User: How does a nanobody grip a site where helices and loops mix exposed backbone, charged side chains and a small nonpolar patch? Polar groups that give up water need new partners, while nonpolar ones need a close fit. The target is a carboxymuconolactone decarboxylase-like domain-containing protein from Paraburkholderia xenovorans.

Target: MPRLPFASHTATPLINILSHAPEVAKRWRETNEFLRMGGQIDPDLKEEVRRAVAQEAGCRFCATVSGAPKGHYDDVRVAAAVRFATVVASHPKGIADSDFDVLKEHFSLAEIVELLAWICYNYGAEMLGAMLDLDDASEAEQKFYASYLERLKKRANIAA

Starting nanobody: QVQLQESGGGLVQPGGSLRLSCAASGSISDVAVVGWYRQAPGKQREPVAISPRDGPPRYAEPVKGRFTISRDNAQNKVYLQMNSLKPEDTAVYYCWLKYLGSIYRSWGQGTQVTVSS

A model of the two together, with the target as the first chain:
Amino acid sequence: MPRLPFASHTATPLINILSHAPEVAKRWRETNEFLRMGGQIDPDLKEEVRRAVAQEAGCRFCATVSGAPKGHYDDVRVAAAVRFATVVASHPKGIADSDFDVLKEHFSLAEIVELLAWICYNYGAEMLGAMLDLDDASEAEQKFYASYLERLKKRANIAA
Amino acid sequence: QVQLQESGGGLVQPGGSLRLSCAASGSISDVAVVGWYRQAPGKQREPVAISPRDGPPRYAEPVKGRFTISRDNAQNKVYLQMNSLKPEDTAVYYCWLKYLGSIYRSWGQGTQVTVSS
């Protein structure tokens, strides 16, 4: 049982709880949408990064809503981003210059900033989910999340 | 809302070349990403080439080494040079772009490329 009651039932559990403060929920959601869908990095890469962060920070809902990242990626940019995200999420105080050097081999400085912002946003969301003691994602919540991602792609006009 | 218009498609023999052009109705200097997709009959649109604002262009594996994306910010145009064309490159080709600060992709109307002997 989450530690706070839902204020709404129309979104993910985290947003439903944040909706006790509707303007916070709105800006939290809008930031998610821009960090995920905007900028120069492909949204599919960003979802793999989110999956990697979600395995590390103690939010059961976040870790189970769409599962773990793949064990292997043919795209070296995806592999590098997922590896970096896993290291950051598991040891946030232990980041070294060498971790950034690997990113610089595959990403521009603007893209690195996008990745850092996305990683930190998701880590913060996971801290919220852990503090609120959110349950594992139900099958219905997993389907809702998958359909939400498809609706975001449609609003972004990705497959017009 | 920017409008995009492709041109330069047509019928070409295998091994031939075409240069596609995409004219934007407004400035493209603040574009985060430009790209090209294609759609063959009965298939979903698929990515072909992408040019981020910062960094080198990237290409789908089937076109690597044969296609080159470029852009001319002064003339508000995006290009796709297609060399060594194959019958499997037959598709409608669409240009698209996304501005800084937006999640929304703007698409052109498409131009037909047909590679047939």

Expert: All structures and binding effects here come from computation, not from measurement. Numbering runs sequentially along each chain, without an antibody scheme.

Initially, the binder's V33 in CDR1 and P52, R53 and D54 in CDR2 gather around target Q40, while binder R58 lies against target R77. CDR3 reaches target F34, M37 and G39 and, with framework W107, follows the target's tail from A156 onward.

User: What does the first step, D54->N in CDR2, do?

Expert: It is predicted to weaken binding. Binder D54 hydrogen-bonds to target Q40 through both backbone and side chain, and rests against Q40 and A110. Asparagine keeps the backbone bond and adds one to target S108, but loses the side-chain bond and packing with Q40. The charged carboxylate is probably the better partner for that glutamine's amide.

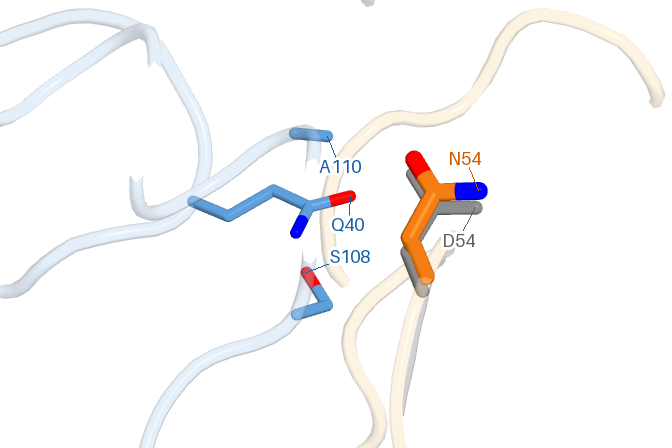
D54->N is shown with the old side chain gray, the new one orange, and target Q40, S108 and A110 blue. In every panel, a dashed line is a polar contact in that particular model; the text counts only contacts that most of the models share.

User: And R105->N in CDR3?

Expert: Predicted binding is essentially unchanged, so the starting design stays. The binder's backbone bonds to target A156 and N157 persist, and asparagine trades packing against target I158 for a hydrogen bond to the A156 backbone. That bond may offset the losses, which include some CDR2 contacts with target Q40.

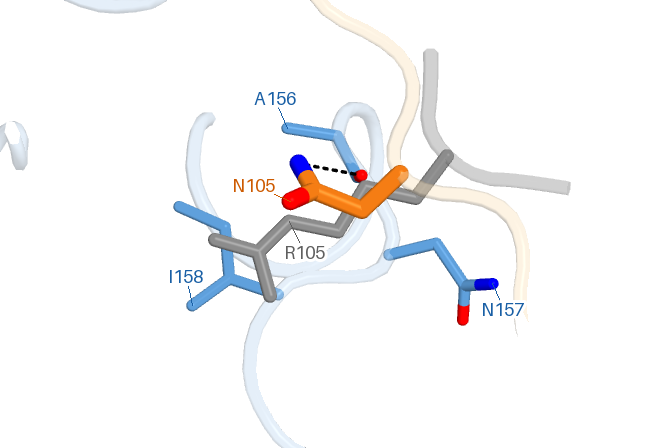
R105->N is shown beside target A156, N157 and I158.

User: What about K98->G, also in CDR3?

Expert: This is a predicted loss. The lysine hydrogen-bonds to the backbone of target M37 and G39, where carbonyl oxygens suit its ammonium group. Glycine makes no lasting contact. Binder R105 picks up the M37 backbone and the framework gains contacts with the tail, but the hold on target Q40 loosens.

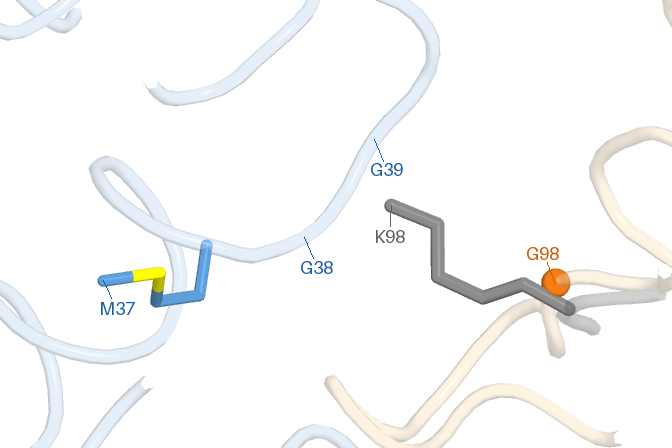
K98->G is shown with target M37, G38 and G39.

User: How does I103->Y in CDR3 fare?

Expert: It is predicted to weaken binding greatly. The isoleucine nestles against target F34, M37 and A156, a nonpolar surface suited to a branched hydrocarbon. The tyrosine variant cannot be placed reliably, so it is only an inference that its ring is too bulky or its hydroxyl unwelcome.

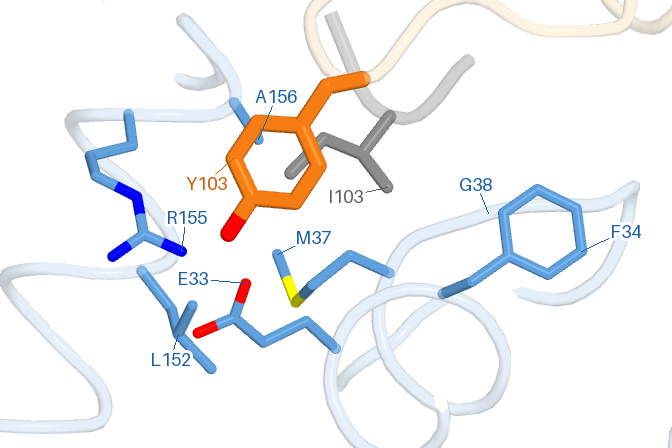
I103->Y is laid onto the earlier design's pose, near target F34, M37, L152 and A156.

User: What happens next door, with Y104->R?

Expert: The mutation brings a predicted gain and is carried forward in the best design so far. Tyrosine hydrogen-bonds to target N157 and leans on it. Arginine still leans there but bonds to the backbone of target R155. Its long, positive side chain plausibly suits an exposed carbonyl near the end of that helix.

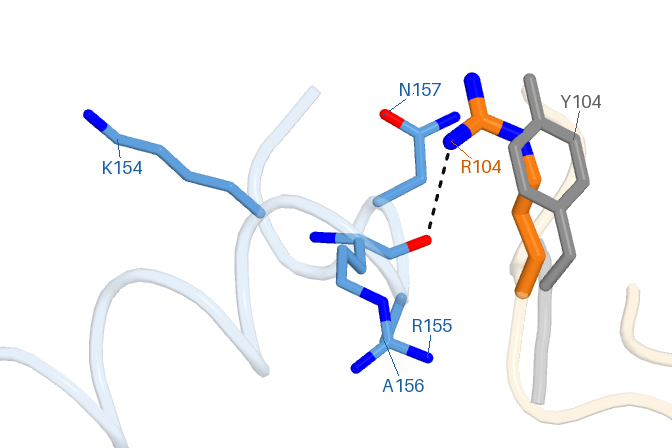
Y104->R is shown with target K154, R155, A156 and N157.

User: On that new background, what does R58->Y in CDR2 do?

Expert: A large predicted loss follows. Binder R58 sits against target R77, a pairing of like charges that looks unfavorable, but in the best design so far it also forms a salt bridge with target E111. Tyrosine cannot supply that charge, which may explain the result, though the variant's position is too uncertain to assign contacts.

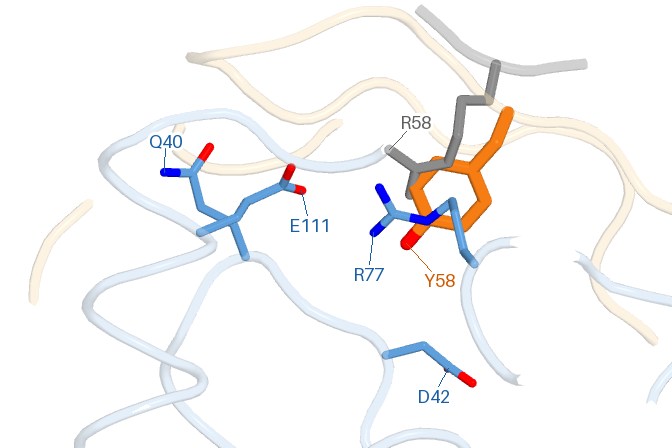
R58->Y is shown with target Q40, D42, R77 and E111.

User: Suppose the step is I103->T in CDR3?

Expert: That is predicted to weaken binding sharply. Isoleucine covers target F34 and M37, and with threonine no dependable binding arrangement emerges. Threonine is similarly branched but smaller and polar. Taken with the tyrosine result, this suggests that the patch needs both nonpolar character and a particular size.

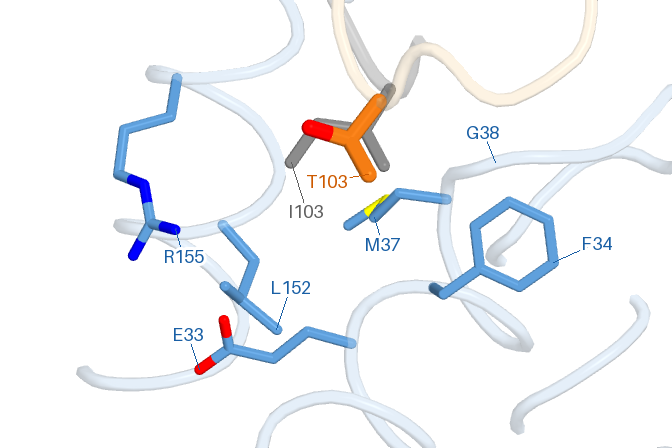
I103->T is shown near target E33, F34, M37 and L152.

User: What comes of R53->S in CDR2?

Expert: It gives a predicted loss. Binder R53 bonds to target Q40 through its backbone, whereas serine uses its side chain. Neighboring D54 loses its own backbone bond to Q40 and gains a bond to the backbone of target A110. The original main-chain arrangement around Q40 seems worth more than these replacements.

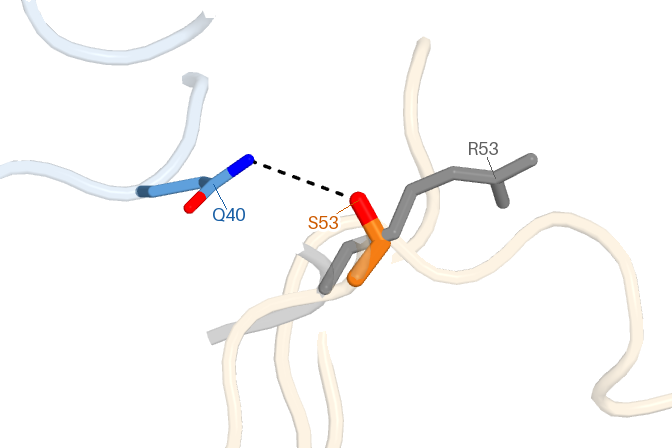
R53->S is shown beside target Q40.

User: And R58->N in the same loop?

Expert: The predicted loss is large. Asparagine only grazes target R77 and lacks the salt bridge to target E111, while framework contact with the target's tail shifts from A160 to A159. Both neutral replacements fare badly, suggesting that arginine's reach and charge outweigh any repulsion from R77.

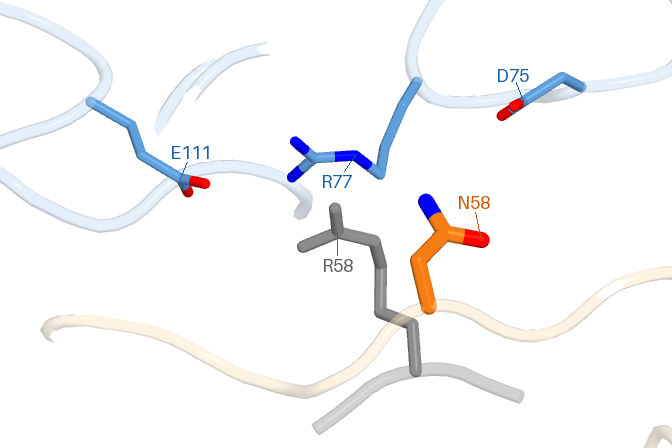
R58->N is shown with target D75, R77 and E111.

User: How about R105->A in CDR3?

Expert: It is predicted to weaken binding severely. The backbone bonds to target A156 and N157 survive, but packing against N157 and I158 disappears. Elsewhere, binder V33 and W107 lose packing contacts, while binder A32 gains one with target G39. Asparagine, tolerated on the earlier background, offers a hydrogen bond in exchange for the packing; alanine offers none, which may be the difference.

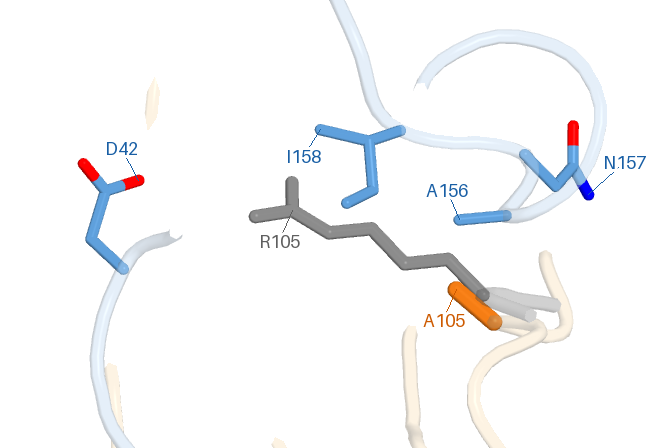
R105->A is shown with target D42, A156, N157 and I158.

User: What does K98->N in CDR3 give?

Expert: The outcome is a predicted loss. Lysine bonds to the backbone of target M37 and G39 and lies along G38, while asparagine merely skims G38 and G39. It can donate hydrogen bonds but, like glycine, apparently lacks the reach.

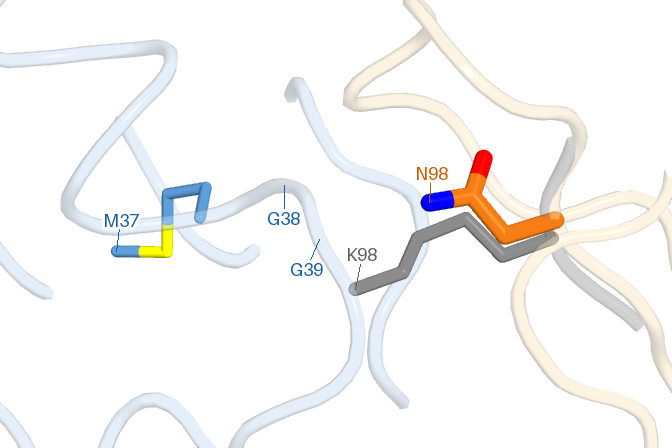
K98->N is shown beside target M37, G38 and G39.

User: And S102->K, further along CDR3?

Expert: This mutation is predicted to weaken binding greatly. Serine has only marginal contact with target F34 and G38, and lysine is just as marginal against these and G39. The contacts do not explain the result.

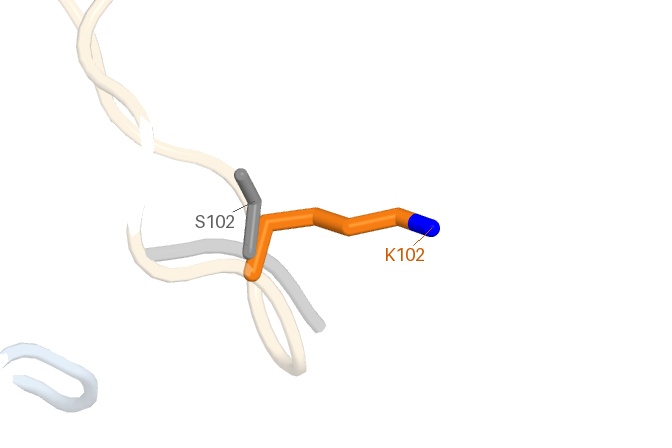
S102->K is shown with no target residue close enough to be drawn.

User: What is the effect of P52->N in CDR2?

Expert: It comes out as a predicted loss. Asparagine keeps proline's packing against target Q40 and adds hydrogen bonds to the Q40 backbone and target E111, although binder W107 loses contact with target A160. Proline's rigidity may help shape the loop, and new hydrogen bonds need not repay the cost of shedding water.

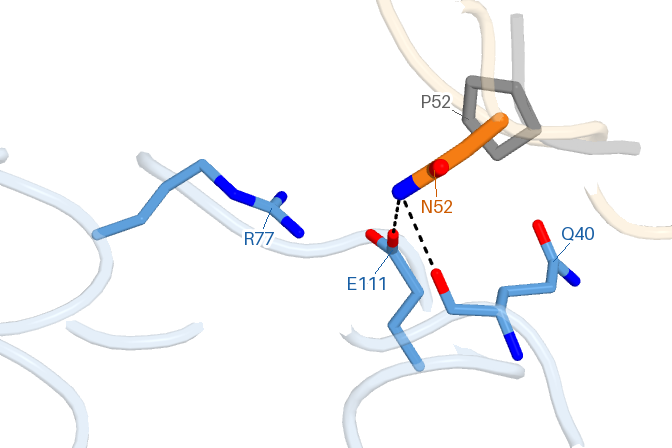
P52->N is shown with target Q40, R77 and E111.

User: How does R104->F in CDR3 compare?

Expert: Phenylalanine is predicted to weaken binding. It settles against target R155 and A156, giving up arginine's bond to the R155 backbone and its contact with N157. Arginine outperforms both aromatic residues here, consistent with that backbone bond being valuable.

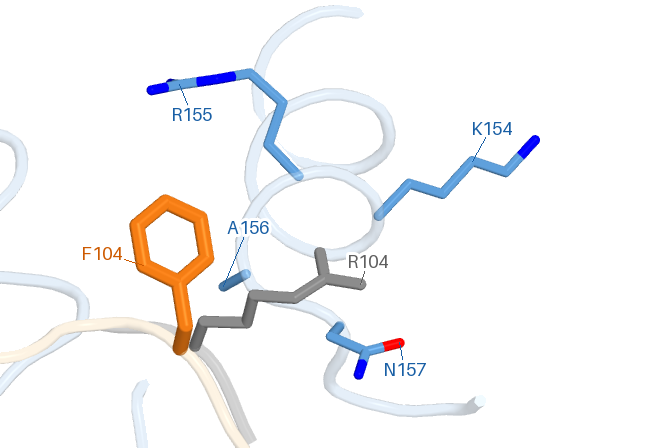
R104->F is shown with target K154, R155, A156 and N157.

User: What about G101->T in CDR3?

Expert: It is predicted to strengthen binding and joins the best design so far. Glycine and threonine both only brush target F34, so the contacts offer no explanation. Threonine may restrict the loop's flexibility, but that is conjecture.

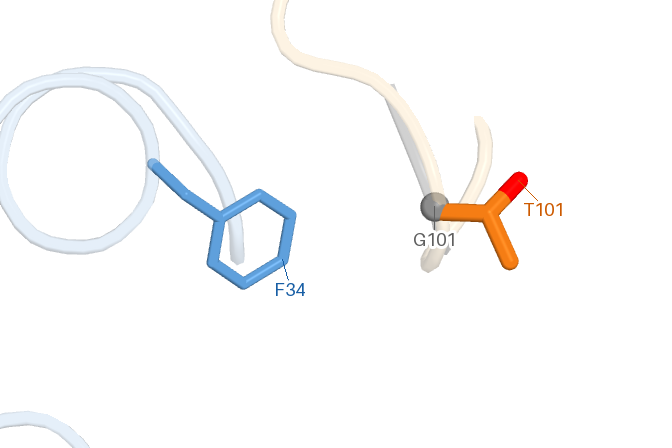
G101->T is shown beside target F34.

User: Which design is best overall?

Expert: The one carrying G101->T/Y104->R, a predicted gain over the start, with moderate confidence in its modelled interface.

Final nanobody: QVQLQESGGGLVQPGGSLRLSCAASGSISDVAVVGWYRQAPGKQREPVAISPRDGPPRYAEPVKGRFTISRDNAQNKVYLQMNSLKPEDTAVYYCWLKYLTSIRRSWGQGTQVTVSS

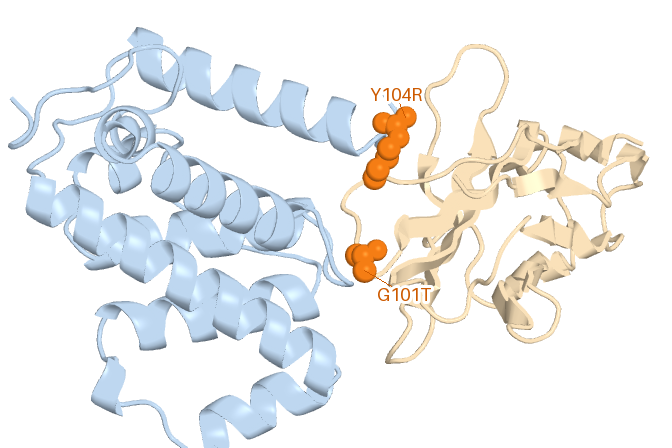
The final complex is shown with the target pale blue, the binder pale orange, and the side chains from G101->T/Y104->R as orange spheres.

User: So what does this target want from a binder?

Expert: The predictions favor a fitted nonpolar side chain, binder I103, against target F34 and M37, flanked by long, positive donors that reach the target's backbone: binder K98 to M37 and G39, and binder R104 to R155. Binder position 105 pairs its backbone with the target's tail and appears to need a side chain that also packs or hydrogen-bonds there. Threonine is favored over glycine at binder position 101, for reasons that remain unclear.

In CDR2, they favor keeping P52, R53 and D54 around target Q40, and R58 near target R77 and E111, although its salt bridge is absent from the starting and final models.

They argue most strongly against tyrosine or threonine at binder position 103, tyrosine or asparagine at 58, alanine at 105 and lysine at 102. Shortening K98 is also disfavored, as is exchanging CDR2's existing fit for new hydrogen bonds.